# A nanobody against polyhydroxyalkanoic acid synthase

The surface this nanobody covers on polyhydroxyalkanoic acid synthase from Hyphomicrobiales is a meeting place of helices, strands and loops, rich in leucines and bordered by charged side chains. Every structure and binding outcome here comes from computation, not experiment.

Target sequence: MDKPIVVTVPHKLGAEAAKARVSKGIERLRTDLDKLARTEVHWTGNTADLQVSALGHTVNAQLDVQNDLLRIEVRVLGLLSGLLNKLSDSLISNVKGSLRLEHSPPKS

Starting binder: QLQLVESGGGLVQAGGSMRLSCAASGSISGYAMGWHRQAPGKQRELVAAIVDKSTYYDDSVKGRFTISRDNTKNTVYLQMNSLKVEDTAVYYCARYDPKSGEWPYWGQGTQVTVSS

Computed backbone of the complex, before any changes:
């Protein structure tokens, strides 16, 4: 079975500010994938469990928001590897990008 | 109510080619469309999907099958090349619903039989 994809992103925002930015990144992801995927998120403290479902396939992720670190773990299982890679990349890009020092990732 | 009607199936020798068509009774513009197949005694499986200009394929058909669409004709196509006996199945056209993450709209299917 596949190993999870793990991305760690250092930051200096503190957990509360980082969580707020990550939440906005998740909503950006949901908007970006509106025609392709259903996105569900469940927060437990500063940990989010994220599920992105498209074309009958699912990508699961866990986001751990710490005072100086964001850990993104993505588990990809199933067929249509190109789709699952695209969903995983979009998830990572939107969440990681939400921690940029100047702004949340641009949209429009 | 959206109706999907597949056509183009039939008997073909291994190594041959065949093109399936799926006519929709309503607009398919902006929707993801897919071809599924069900071989005897097996579960229905997604073979190919098209979302806007992006295409996705099951590994067993990648490089041999091509999905395409014509939104002005509300039609989806599946070009099948280098056909193998294991491609024998009923092929179904379906429209995807991103809110559910599932495929709620299906055609009646068209039989494809590949003889050795």
């Amino acid at each position: 079975m596949d190993k999870p994809i793990v991305v760690t992103v250092p930051h200096k925002l503190g957990a509360e500010a980082a969580k707020a930015r990550v939440s906005k990144g998740i909503e950006r992801l949901r908007t970006d994938l509106d025609k392709l995927a259903r996105t569900e998120v469940h927060w437990t403290g500063n940990t989010a469990d994220l599920q992105v479902s498209a074309l009958g396939h699912t990508v699961n992720a866990q986001l751990d928001v710490q005072n100086d670190l964001l850990r993104i773990e993505v588990r990809v299982l199933g067929l249509l590897s190109g789709l699952l890679n695209k969903l995983s990349d979009s998830l990572i890009s939107n969440v990681k990008g939400s921690l940029r020092l100047e702004h949340s990732p641009p949209k429009s | 109510q959206l109706q999907l009607v597949e056509s183009g199936g039939g008997l073909v020798q291994a190594g041959g080619s065949m093109r399936l068509s799926c006519a929709a009774s309503g607009s398919i513009s902006g929707y993801a469309m897919g071809w599924h197949r069900q071989a005897p005694g097996k579960q229905r499986e997604l073979v190919a999907a098209i979302v806007d200009k992006s295409t996705y394929y099951d590994d067993s058909v990648k490089g041999r099958f091509t999905i395409s669409r014509d939104n002005t004709k509300n039609t989806v196509y599946l070009q099948m090349n280098s056909l193998k006996v294991e491609d024998t199945a009923v092929y179904y056209c379906a429209r995807y619903d991103p809110k559910s993450g599932e495929w709620p709209y299906w055609g009646q299917g068209t039989q494809v039989t590949v003889s050795s």

Numbering runs sequentially along each chain, without an antibody scheme. At the outset, target Leu55 is surrounded by binder Ala49, Val51 and Tyr56 from the CDR2 loop, and Tyr96 and Trp103 from CDR3. Each variant makes replacements in the best binder so far, called the reference.

## CDR3 and its CDR2 partners

Does the Ser100Trp variant hold the target more tightly?

Prediction: seemingly not; its grip loosens. Binder Ser100 only grazes target Arg38, and with tryptophan no reliable bound arrangement emerges. The large ring may not fit here.

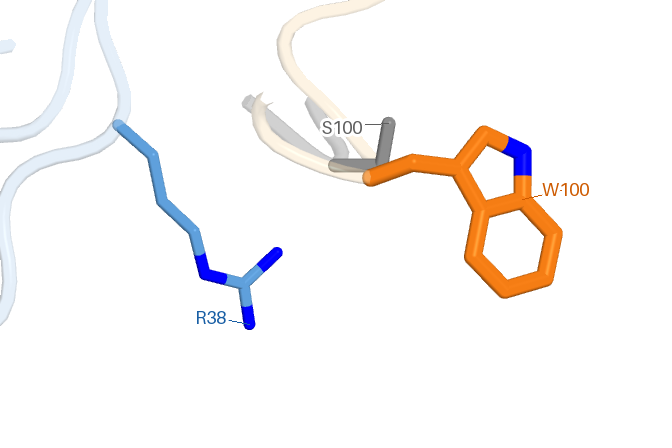
Ser100Trp beside target Arg38, with the old side chain gray, the new one orange and the target blue. The close-ups each come from a single predicted structure, whose polar contacts are dashed; the discussion ignores those that don't recur across predictions.

How do Lys53Asp, Asp58Met and Tyr96Trp together rate for binding?

Prediction: highly beneficial, most likely, and this becomes the reference. Binder Trp96 keeps tyrosine's hydrogen bond to the target's Leu36 backbone, loses the one to Leu55, and lies against Ala54, Leu55 and Gly56. Binder position 53 still makes no lasting contact, and 58 still skims target Leu79 and Leu80.

Elsewhere, binder Asp52 gains a salt bridge to target Lys35, and binder Leu46 and Tyr56 reach target Leu55 and Lys86 respectively, while binder Val51 eases off target Leu36. The broader ring plausibly reseats the interface, but its contribution is not isolated.

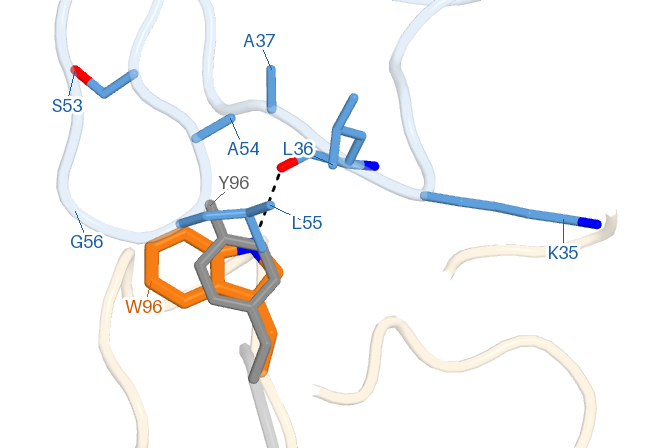
Tyr96Trp among target Leu36, Ala54, Leu55 and Gly56.

With Pro98Trp and Trp103Ile, would the complex be more or less stable?

Prediction: far less stable. In the reference, binder Pro98 rests on target Lys35 and Leu36, and binder Trp103 on target Leu55. The variant cannot be placed reliably, perhaps through crowding at one site or lost coverage at the other.

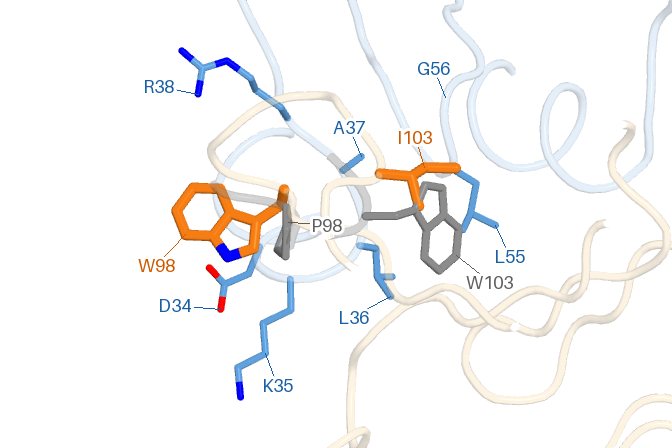
Pro98Trp and Trp103Ile with target Lys35, Leu36 and Leu55.

Does a variant with Tyr57Val and Trp103Val bind less well than the reference?

Prediction: yes, far less well, with no convincing fit. Binder Tyr57 only brushes target Leu79 and Leu80, so suspicion falls more on shrinking binder Trp103, which covers target Leu55.

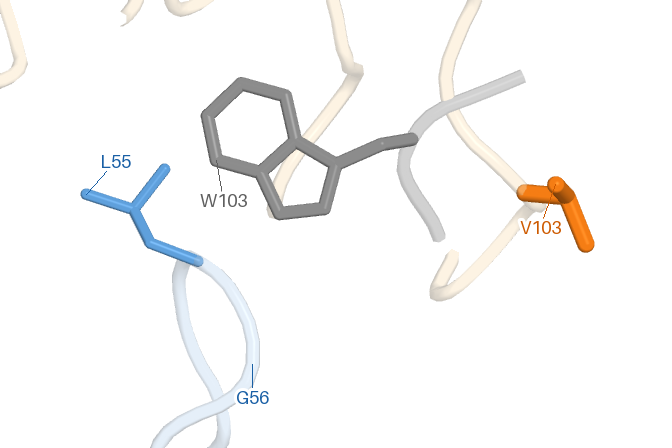
Trp103Val overlaid on the reference pose, near target Leu55 and Gly56.

How does the pairing of Met58Asp and Trp103Asp fare?

Prediction: it fares far worse, and its placement is uncertain. Binder Met58 and Trp103 both face target leucines, which could offer a carboxylate little in return for shedding its water.

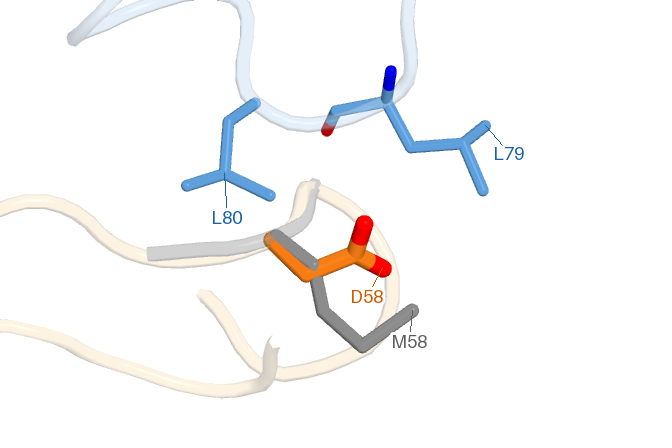
Met58Asp overlaid on the reference pose, near target Leu79 and Leu80.

Tyr57Phe with Gly101Arg: good idea or bad idea?

Prediction: bad idea; binding drops sharply, and no dependable complex emerges. Binder Tyr57 hardly meets the target and Gly101 has no stable contact, so lost contacts explain little. The new arginine might crowd or repel target Arg38.

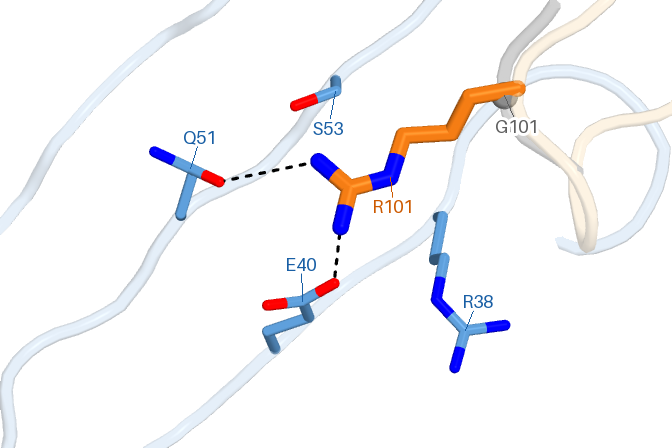
Gly101Arg with target Arg38, Glu40, Gln51 and Ser53.

## Around the target's Asp34 to Arg38 stretch

Does a variant with Val51Leu and Pro98Ser hold on more tightly?

Prediction: seemingly yes, and both are carried forward. Binder Leu51 settles against target Lys35 and Leu36, which the shorter valine scarcely reaches. Binder Ser98 keeps proline's contacts, adds target Ala37 and hydrogen-bonds to the backbone of target Asp34, something proline has no donor for. Either replacement could supply the gain.

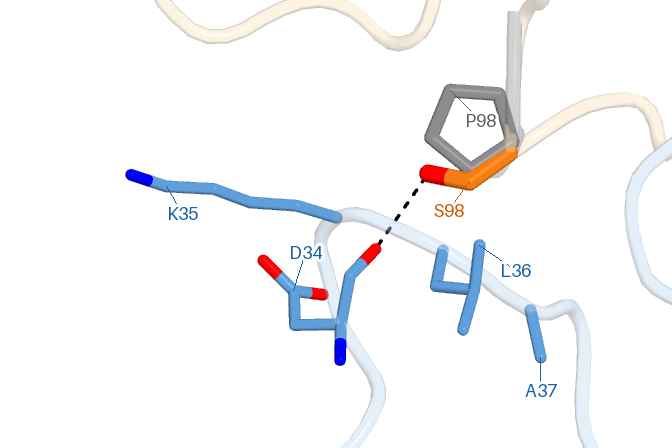
Pro98Ser beside target Asp34, Lys35, Leu36 and Ala37.

How should we rate Leu51Asp with Ser100Thr?

Prediction: very harmful, most likely. The reference has binder Leu51 against target Lys35 and Leu36, and a backbone hydrogen bond between binder Ser100 and target Arg38. The variant finds no clear seat, possibly because a charge now occupies a greasy contact.

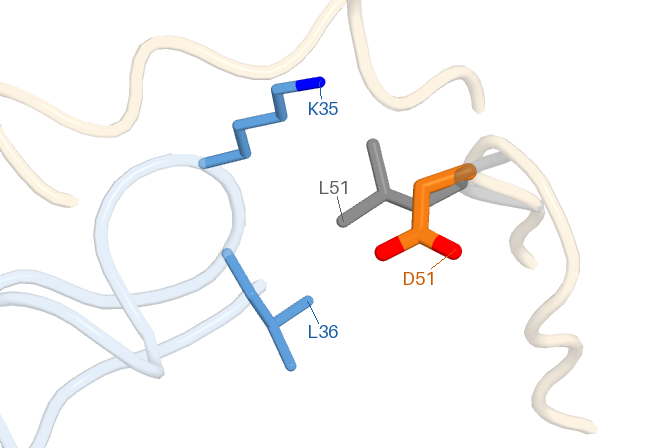
Leu51Asp overlaid on the reference pose, near target Lys35 and Leu36.

Would Met58Asp, Trp96Tyr and Trp103Asp make the complex more or less stable?

Prediction: much less stable, with no trustworthy arrangement. The binder gives up both tryptophans that touch target Leu55 and puts a charge near target Leu79 and Leu80, probably eroding its hydrophobic footing.

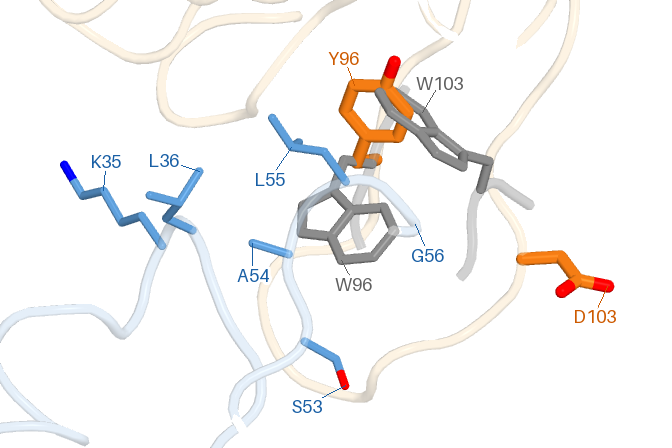
Trp96Tyr and Trp103Asp overlaid on the reference pose, near target Leu36, Ala54, Leu55 and Gly56.

Does a variant with Leu51Trp and Tyr57Ile bind less well?

Prediction: yes, much less well. Binder Trp51 keeps target Leu36 but trades Lys35 for Leu55 and Leu83, while binder position 57 loses its faint touch on target Leu80. Binder Asp52 loses its salt bridge, binder Leu46 leaves target His57, and binder Tyr56 shifts from target Lys86 to Leu80. The new hydrophobic contacts apparently cannot repay this disruption.

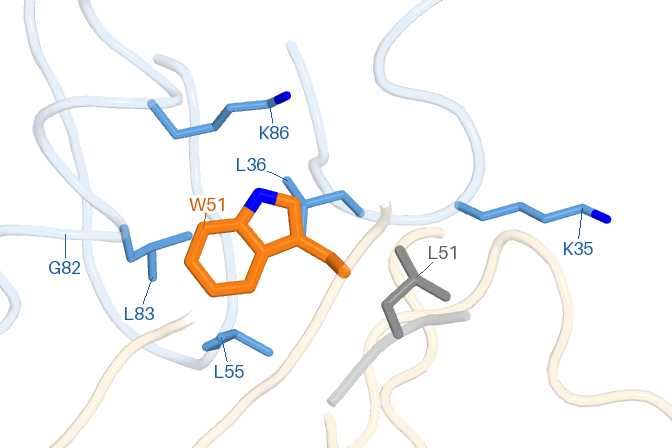
Leu51Trp among target Lys35, Leu36, Leu55 and Leu83.

How do Ser100Thr and Gly101Ala fare against the reference?

Prediction: they fare better, and both join the reference. Binder Thr100 gives up serine's backbone hydrogen bond to target Arg38, but binder Ala101 leans on that arginine where glycine only grazes it. The added methyl may fill a small gap, though neither replacement is tested alone.

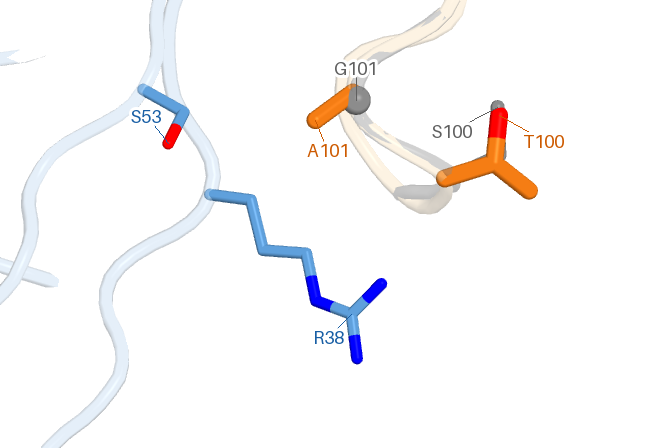
Ser100Thr and Gly101Ala with target Arg38 and Ser53.

Asp52Glu: good idea or bad idea?

Prediction: neither, really; binding holds about steady, and the binder keeps Asp52. Both acids form the salt bridge with target Lys35, suggesting that this pairing tolerates a little extra length.

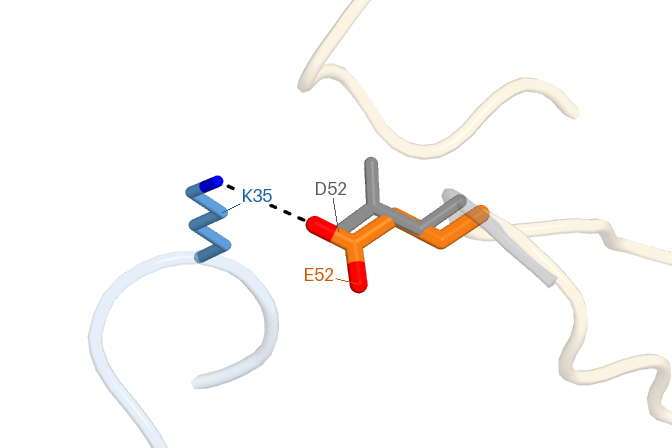
Asp52Glu beside target Lys35.

Do Tyr57Leu, Ser98Glu and Thr100Gln tighten the binder's hold?

Prediction: seemingly not; its grip loosens greatly, leaving no credible pose. Binder Tyr57 and Thr100 touch the target only lightly, whereas Ser98 bonds to the backbone of target Asp34. A longer, negatively charged glutamate may sit poorly beside that acidic residue.

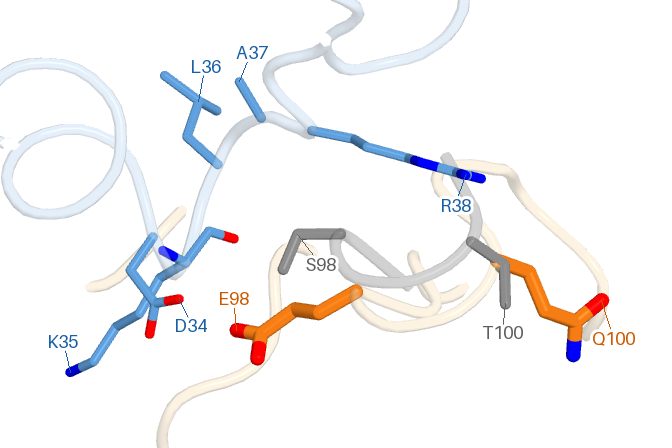
Ser98Glu and Thr100Gln overlaid on the reference pose, along target Asp34 to Arg38.

How do Leu51Tyr and Ala101Gln rate as a modification?

Prediction: strongly harmful, most likely. Yet binder Tyr51 retains target Lys35 and Leu36, and binder Gln101 keeps target Arg38 while hydrogen-bonding to the backbones of Ser53 and Ala54. Binder Lys99 gains a backbone hydrogen bond with target Arg38, and binder Trp96 shifts its packing from target Gly56 to Leu36. These contacts do not explain the loss.

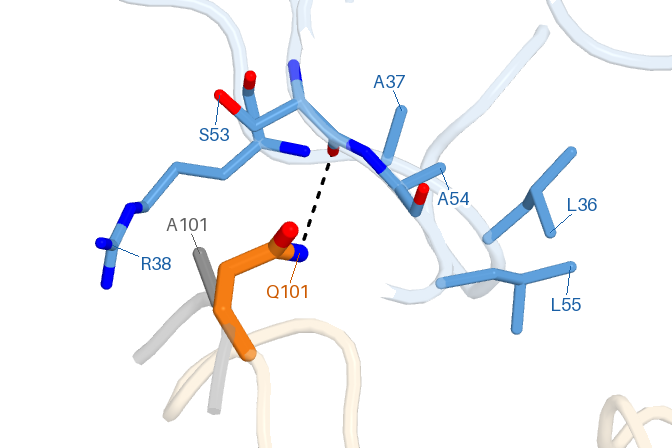
Ala101Gln with target Arg38, Ser53 and Ala54.

If Ser98Tyr goes in alone, is the complex more or less stable?

Prediction: far less stable, with no well-defined placement. Binder Ser98 nestles against target Lys35, Leu36 and Ala37 while bonding to the Asp34 backbone. Tyrosine also carries a hydroxyl, but on a ring that is probably too large for this niche.

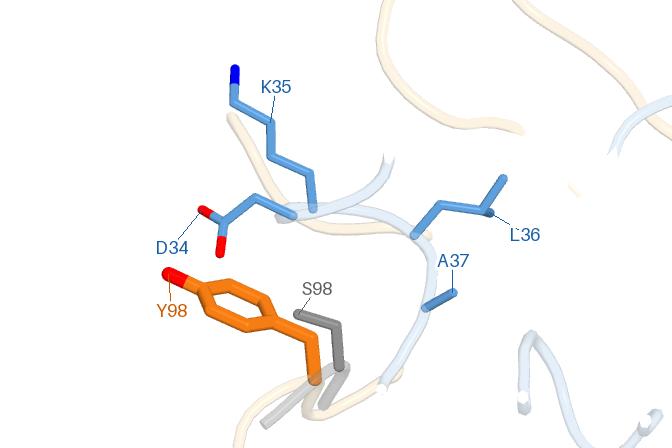
Ser98Tyr overlaid on the reference pose, along target Asp34 to Ala37.

Does a variant with Ala32Arg, Ser98Ala and Ala101Val bind less well?

Prediction: yes, far less well, and its position is unresolved. Binder Ala32, in CDR1, skims target Leu55, an unpromising neighbor for arginine. Binder position 98 also loses its hydrogen-bonding hydroxyl, and 101 gains bulk beside target Arg38. Any of these could be responsible.

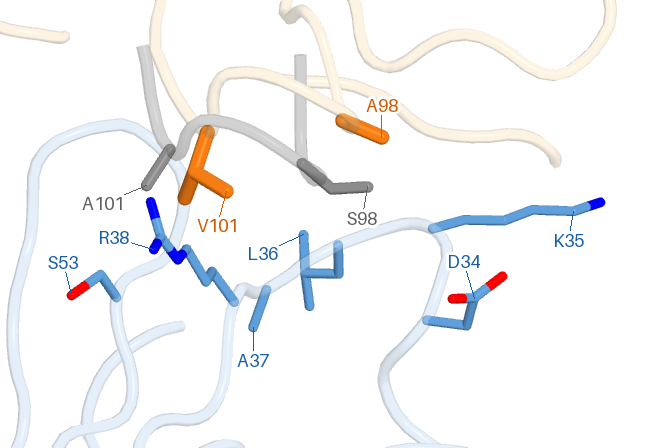
Ser98Ala and Ala101Val overlaid on the reference pose, near target Asp34 to Arg38 and Ser53.

## The target's Leu79 and Leu80 loop

How does Met58Leu fare compared with the reference?

Prediction: it fares better and is kept. Binder Met58 merely brushes target Leu79 and Leu80, whereas Leu58 sits against both. Its branched hydrocarbon side chain seems a closer match for this greasy loop.

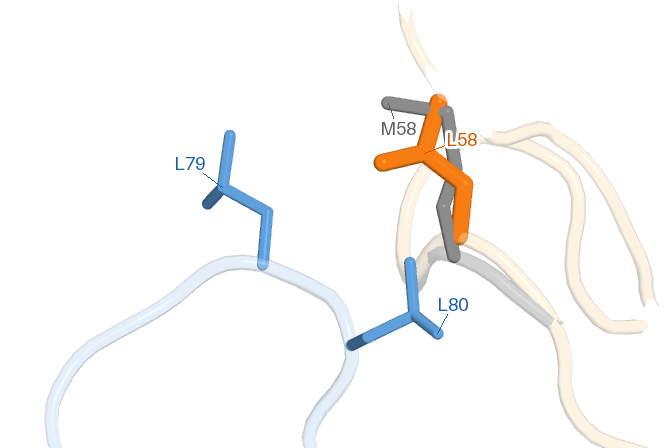
Met58Leu beside target Leu79 and Leu80.

## The whole interface

The best design carries Val51Leu, Lys53Asp, Asp58Leu, Tyr96Trp, Pro98Ser, Ser100Thr and Gly101Ala. It is predicted to bind far better than the starting nanobody, with a confidently modelled interface.

Final binder: QLQLVESGGGLVQAGGSMRLSCAASGSISGYAMGWHRQAPGKQRELVAAILDDSTYYLDSVKGRFTISRDNTKNTVYLQMNSLKVEDTAVYYCARWDSKTAEWPYWGQGTQVTVSS

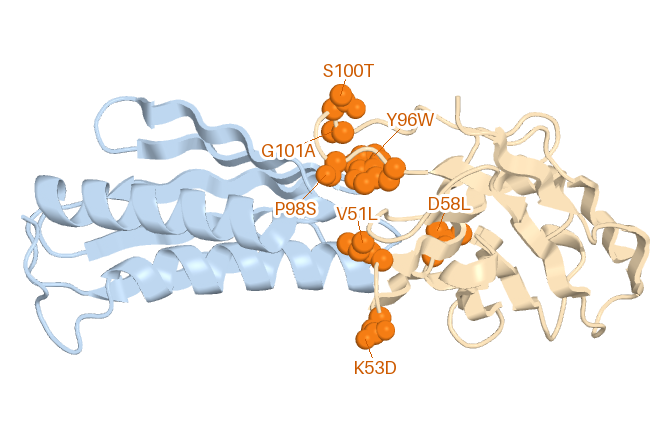
The final complex, with the target pale blue, the binder pale orange and side chains that differ from the start as orange spheres.

So what does this target want? The predictions favor hydrophobic cover for its leucines: binder Trp96, Trp103 and Leu46 around target Leu55, binder Leu51 and Tyr56 on target Leu36, and binder Leu58 on target Leu79 and Leu80.

Around that core, they favor an acid at binder position 52 for target Lys35, a small hydrogen-bond donor at 98 for the target's Asp34 backbone, and alanine at 101 against target Arg38. The binder's unchanged Asp59 adds hydrogen bonds to target Leu79 and Ser81.

They disfavor tyrosine at binder position 98 and tryptophan at 100, each tested alone. On the weaker evidence of combined replacements, they also discourage giving up Trp103, putting a charge or aromatic ring at 51, and going larger than alanine at 101.